Q: The target is a SLAP domain-containing protein from Fictibacillus, possibly just one domain of it.

Target sequence: MQRLMFEQKWDQTISEQDRALITNLFEQSKHEEGAPVKFTFVRSALNHKGDLLVMCLLHHFGGETLTFSEQELTYYEKGSAVAQSVFTITHTALPPHTSMPWTFIFPKQTVMKQPTLAHGELRL

Starting nanobody sequence: QVQLVESGGGLVQAGGSLRLSCAASGRTSSIKAMGWFRQAPGKEREFVAVVYIGLGVTDYAHSVKGRFTISRDNAKNTVYLQMNSLKPEDTAVYYCAVSFSYNVGKGWDYWGQGTQVTVSS

Co-folded model of the target and the binder:
Amino acid sequence: MQRLMFEQKWDQTISEQDRALITNLFEQSKHEEGAPVKFTFVRSALNHKGDLLVMCLLHHFGGETLTFSEQELTYYEKGSAVAQSVFTITHTALPPHTSMPWTFIFPKQTVMKQPTLAHGELRL
Amino acid sequence: QVQLVESGGGLVQAGGSLRLSCAASGRTSSIKAMGWFRQAPGKEREFVAVVYIGLGVTDYAHSVKGRFTISRDNAKNTVYLQMNSLKPEDTAVYYCAVSFSYNVGKGWDYWGQGTQVTVSS
């Protein structure tokens, strides 16, 4: 059975309204659709330095602990590649059958096209 | 409309600590980011720290990394700045700011009146 997990740092940044939003998105998207890993878009932002922040639910459907090591991700808006960067998640291993919110930070220099902050998609 | 009230400033010896608070009131459900800035006499206002609401991300100016910590109390719409290992160069008026947009780089929507922090040697 798929579980929703929040890292401790989220208690400092997430409202009850956002917690409810994420919980609802999890219930709607927790089913595997063929791939062992899935990203469900939540929101995006541009920080004060011009970096692109992309928040998703990271779904791990596999039976072993998942880590990301130098994993390339590409972010799309309306079918166009907007940013591409390499990510490592080592401080939080994702247990089997677990989903969690995660924000990927694309440094300004990796942003290829002006983000509109519309609904987007992360791809491996 | 949002009002921001900073508190917790004061005089402290070098090496000491202070905790600043910024309480937001009004239409706070629209706040997407809360940040701290500072301005020393004769200098331009500079970024100190930020928390991005609902994204699980904080960030800091290089000059304060490892010494300052930003945190938030979701229930009270209050952001804090814990300032440790204070130095005389941290002396400034500290301002709280909020953004109603996830495009924070375009600017900040509301500012507090500021709270004075003075670090003596």

A: Every structure and binding outcome here comes from computation, and none has been measured.

Q: Numbering each chain sequentially, is G105L in the nanobody a mutation I'd regret ordering?

A: No, it is predicted to improve binding. Glycine at this CDR3 position only grazes the target's L46, N47 and H48, whereas leucine rests against the target's G50. A glycine on the target leaves room for a neighbour's side chain, so leucine probably covers surface that was going unused. This mutant becomes the best design so far.

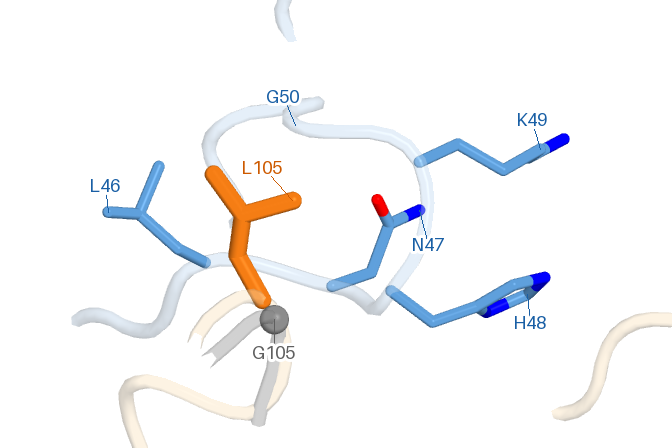
G105L beside target residues L46 to G50, with the old side chain in gray, the new one in orange and the target in blue. Throughout, dashed lines are the polar contacts of just the one model drawn; a bond that most other predictions lack is treated as absent in the text.

Q: Does L105T make the nanobody bind better?

A: No, it is predicted to bind worse. Threonine gives up leucine's snug contact with the target's G50 and only brushes L46, N47 and G50. Hydrogen bonds from the binder's Y52 to the target's H48 and from the binder's Y102 to the target's R43 also disappear. Threonine, like glycine, seems too short for this spot, so L105 stays.

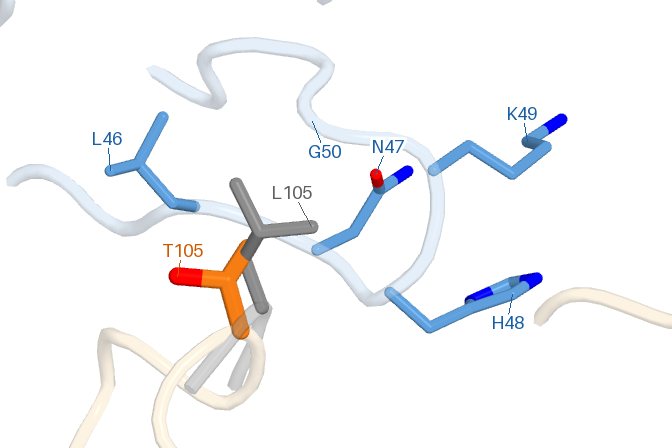
L105T with target residues L46 to G50.

Q: Is the V50L mutant a stronger or weaker binder than the best design so far?

A: Weaker, by prediction. Either side chain at this CDR2 position makes only glancing contact with the target's H48. The change shows up at the binder's Y52, which trades its hydrogen bonds with H48 for bonds to the target's backbone at L46 and N47, and gains contact with A45. The larger leucine may nudge its neighbour, though the contacts don't show why that trade is unfavorable. V50 is kept.

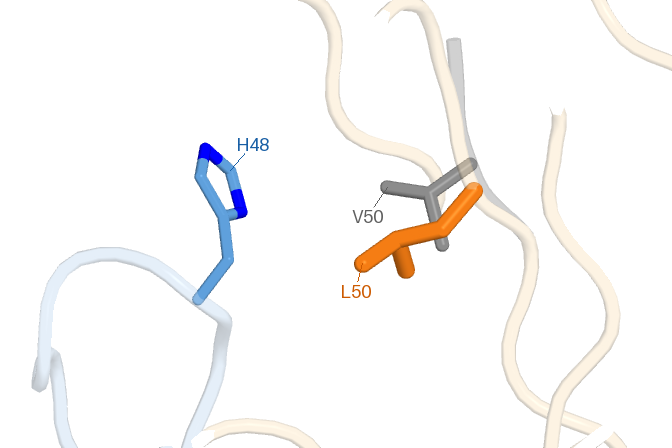
V50L next to the target's H48.

Q: Would I regret ordering Y52F?

A: No, predicted binding improves. Tyrosine in this CDR2 position lies against the target's N47 and L53 and hydrogen-bonds to both the side chain and backbone of H48. Phenylalanine loses those bonds, keeps N47 and L53, and adds A45. The binder's D59 also ends up near the target's like-charged D51.

A hydroxyl has to shed water to enter an interface, and its new bonds may not repay that cost. A purely nonpolar ring apparently suits the patch around A45 and L53 better. The best design so far now carries G105L+Y52F.

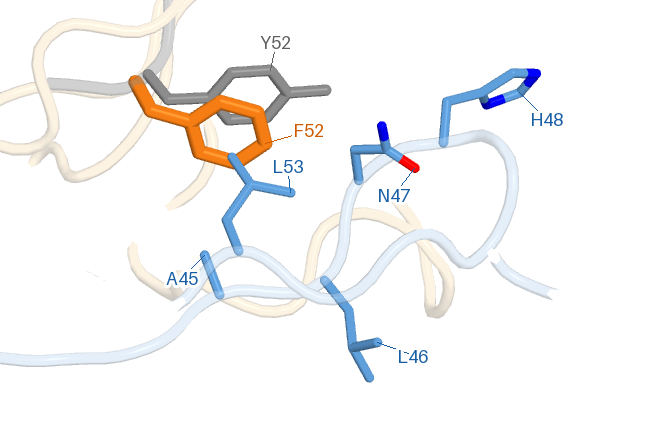
Y52F among the target's A45, L46, N47, H48 and L53.

Q: Does G54Q help binding?

A: No, predicted binding falls sharply. The binder's G54, in CDR2, uses its backbone to hydrogen-bond with the target's T13 backbone and with R43. Glutamine keeps the R43 bond, lies against R43 and D18, and hydrogen-bonds to D18, but the T13 link is gone. So is a bond from the binder's framework residue N74 to the target's D11 backbone. The likely reason is that glycine allows a close backbone approach that a side chain obstructs. G54 stays.

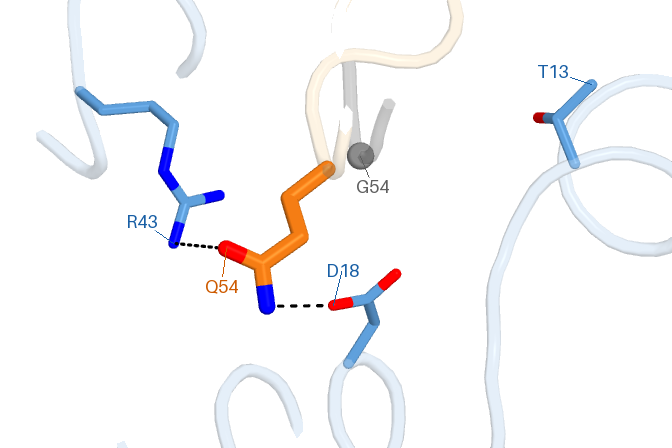
G54Q with the target's T13, D18 and R43.

Q: Is the F52L mutant stronger or weaker than the best design so far?

A: Weaker in the prediction. Phenylalanine spans the target's A45, N47 and L53, while leucine holds only L53. The binder's V104 gains contact with the target's H48, but the binder's N74 and Y102 lose their hydrogen bonds to D11 and R43, respectively. Being nonpolar seems insufficient here without the reach to cover the patch. F52 is retained.

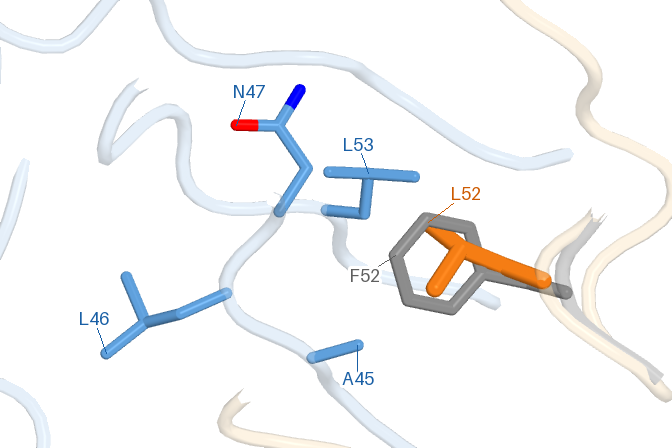
F52L with the target's A45, L46, N47 and L53.

Q: Is D59Q something I'd regret ordering?

A: Probably, as predicted binding gets much worse. The binder's D59, in CDR2, forms a salt bridge with the target's K49, although it also sits near the negative D51. Glutamine removes the charge, and the mutant cannot be placed reliably on the target, so its contacts are unknown. The attraction to K49 plausibly outweighs any repulsion from D51. D59 remains.

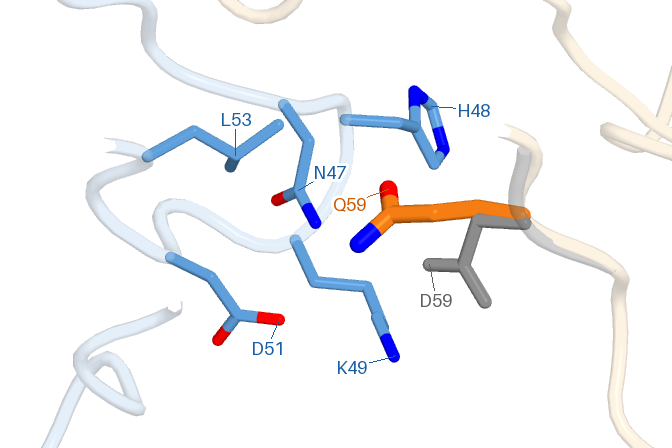
D59Q laid onto the earlier design's pose, with the target's N47, H48, K49, D51 and L53.

Q: Does V104I make it bind better?

A: No, predicted binding stays about the same. The binder's V104, in CDR3, makes a backbone-to-backbone hydrogen bond with the target's L46 and leans on N47. Isoleucine preserves both and also reaches H48, with no evident benefit. The backbone pairing may matter more than an extra methyl group. The design keeps V104.

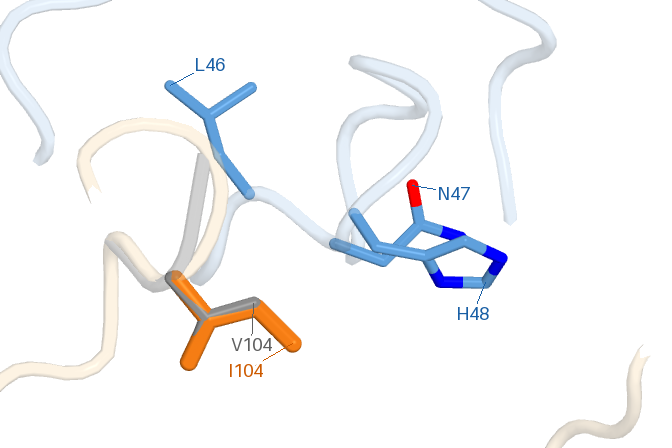
V104I beside the target's L46, N47 and H48.

Q: Is the F52M mutant stronger or weaker than the best design so far?

A: Neither, it is predicted to be about on par. Methionine loses phenylalanine's contact with the target's A45 but holds N47 and L53. Elsewhere, the binder's V57 meets the target's I105, the binder's V104 meets H48, and the binder's L105 pairs its backbone with that of N47.

An aromatic ring therefore looks optional. Methionine is long and flexible enough to reach N47, which leucine misses, and the neighbouring gains may make up for A45. F52 stays in place.

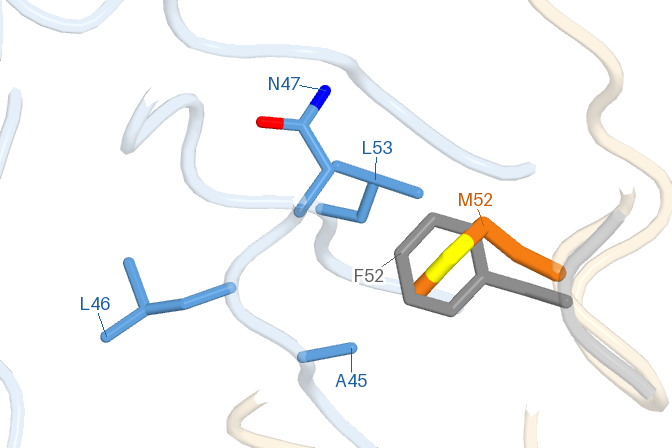
F52M with the target's A45, L46, N47 and L53.

Q: Would I regret ordering G54Y?

A: Probably, because predicted binding is far worse. Tyrosine lies against the target's D18 and R43 but loses glycine's backbone bonds to both T13 and R43. The binder's N74 also lets go of the target's D11. New contacts from the binder's R72 to the T13 backbone and from its V104 to H48 do not compensate. Glutamine and tyrosine both break this position's link to T13, which suggests there is no room for a large side chain. Glycine is kept.

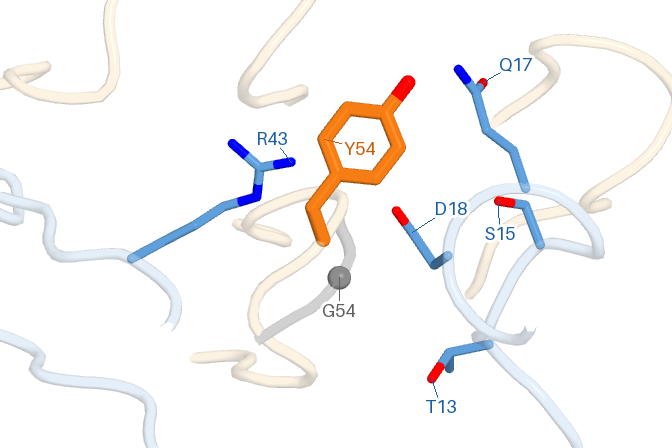
G54Y with the target's T13, S15, Q17, D18 and R43.

Q: Does D59E improve binding?

A: No, it is predicted to bind about as well. Glutamate gives up aspartate's salt bridge with the target's K49 and instead touches and hydrogen-bonds to N47, still close to D51. The binder's N74 loses its bond to the target's D11, so that bond looks dispensable.

Glutamate is tolerated where the similarly sized glutamine is not, which points to the negative charge itself, perhaps attracting K49 from farther away. D59 stays.

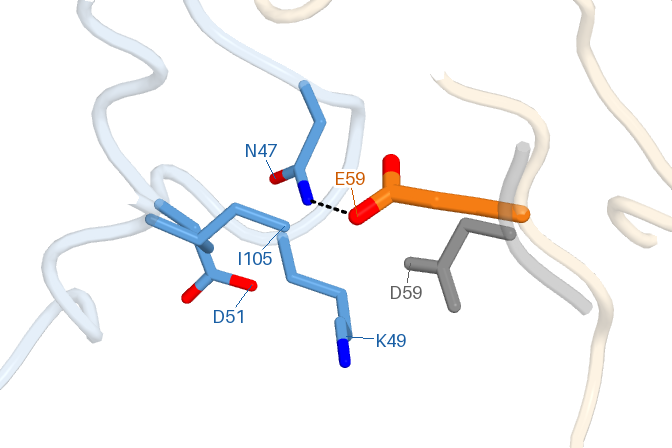
D59E with the target's N47, K49, D51 and I105.

Q: Is the V57Y mutant a stronger or weaker binder than the best design so far?

A: Neither, the prediction puts them roughly level. Valine at this CDR2 position touches the target's L53 and T103. Tyrosine keeps L53, swaps T103 for the target's I105 and N47, and hydrogen-bonds to N47. The binder's V104 also gains H48, and its D59 is no longer close to D51. The site evidently accepts a larger residue, but the contacts don't explain why these gains bring no advantage. V57 is retained.

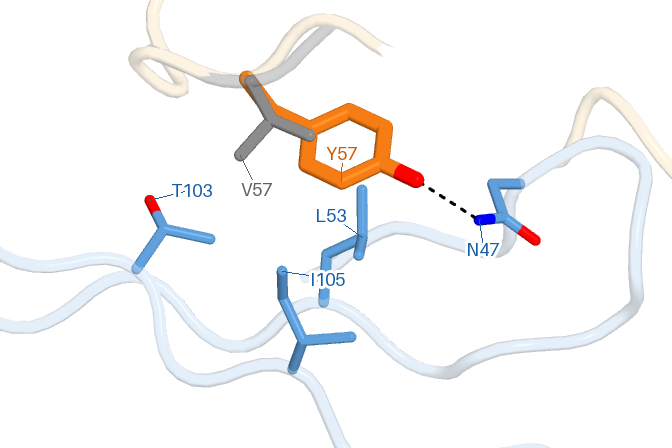
V57Y with the target's N47, L53, T103 and I105.

Q: Is V104L one I'd regret ordering?

A: Not really, predicted binding is essentially unchanged. Like valine, leucine pairs its backbone with the target's L46 and rests on N47. The binder's N103 gains contact with the target's L117 and the binder's L105 with H48, while its Y102 loses the hydrogen bond to R43. All three aliphatic residues preserve the L46 pairing, which probably explains their similar results. V104 stays.

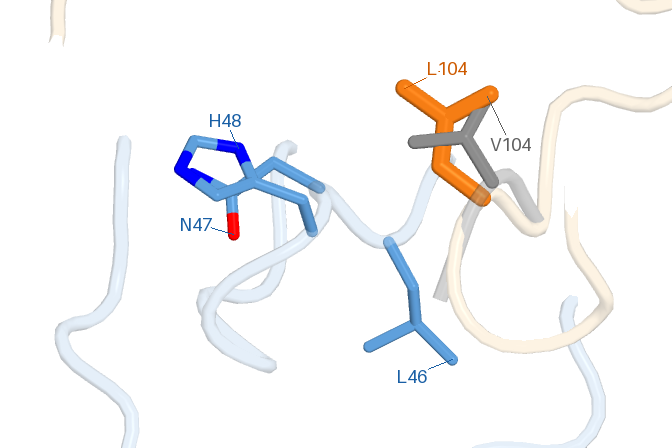
V104L beside the target's L46, N47 and H48.

Q: Does D59S make it bind better?

A: No, it is predicted to bind far worse. Serine is short and neutral, so it cannot replace aspartate's salt bridge with the target's K49. No trustworthy binding pose emerges, leaving no new contacts to compare. Both neutral replacements fare badly while both acids hold up, strengthening the inference that charge matters here. D59 is kept.

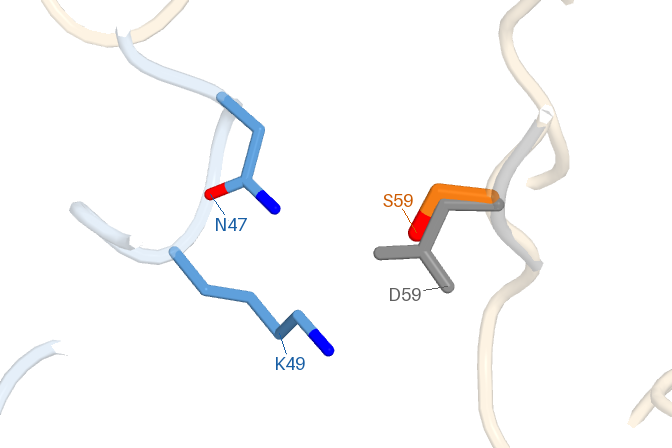
D59S laid onto the earlier design's pose, with the target's N47 and K49.

Q: Is the Y102E mutant stronger or weaker than the best design so far?

A: Much weaker, according to the prediction. The binder's Y102, in CDR3, covers the target's R43 and A45, hydrogen-bonds to R43 and pairs its backbone with L46. Glutamate keeps A45 and the backbone bond, and the binder's V104 gains H48, but this position loses R43 entirely. No salt bridge forms despite the opposite charges.

V104L loses the same hydrogen bond at no apparent cost, so the likelier problem is replacing the ring with an unpaired charge. Y102 stays.

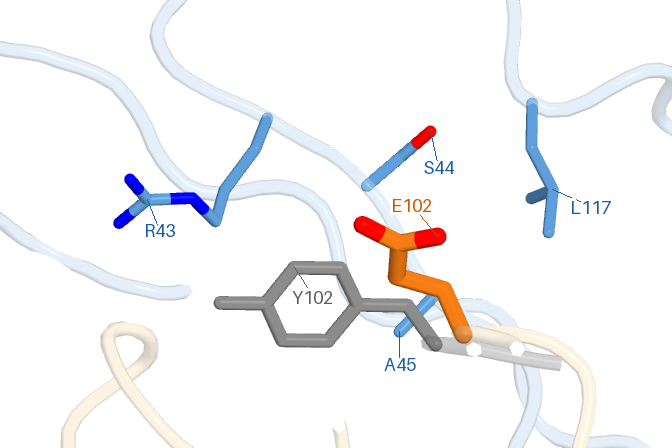
Y102E with the target's R43, S44, A45 and L117.

Q: Which design is best overall?

A: It is Y52F+G105L, which has a confidently modelled interface and is predicted to bind far better than the starting nanobody.

Final sequence: QVQLVESGGGLVQAGGSLRLSCAASGRTSSIKAMGWFRQAPGKEREFVAVVFIGLGVTDYAHSVKGRFTISRDNAKNTVYLQMNSLKPEDTAVYYCAVSFSYNVLKGWDYWGQGTQVTVSS

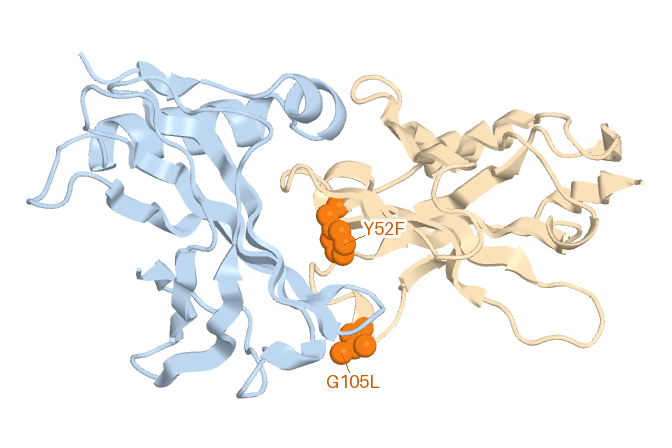
The whole final complex, with the target in pale blue, the binder in pale orange and the side chains changed by Y52F+G105L as orange spheres.

Q: What does this target want from a binder?

A: The predictions favor CDR2 and CDR3 working together along the target's stretch from R43 to L53. In CDR2, they favor phenylalanine or methionine at 52 to reach the target's N47 and L53, glycine at 54 for backbone bonding to T13, and an acid at 59 near K49. Position 57 accepts valine or tyrosine against the target's L53.

In CDR3, they favor tyrosine at 102 over the target's R43 and A45, and leucine at 105 against G50. The backbones of 102 and 104 pair with the target's L46, with valine, isoleucine or leucine serving about equally at 104.

The largest predicted losses come from a bulky side chain at binder position 54, a neutral one at 59, or glutamate at 102. The predictions also disfavor leucine at 50, tyrosine or leucine at 52, and a small residue at 105.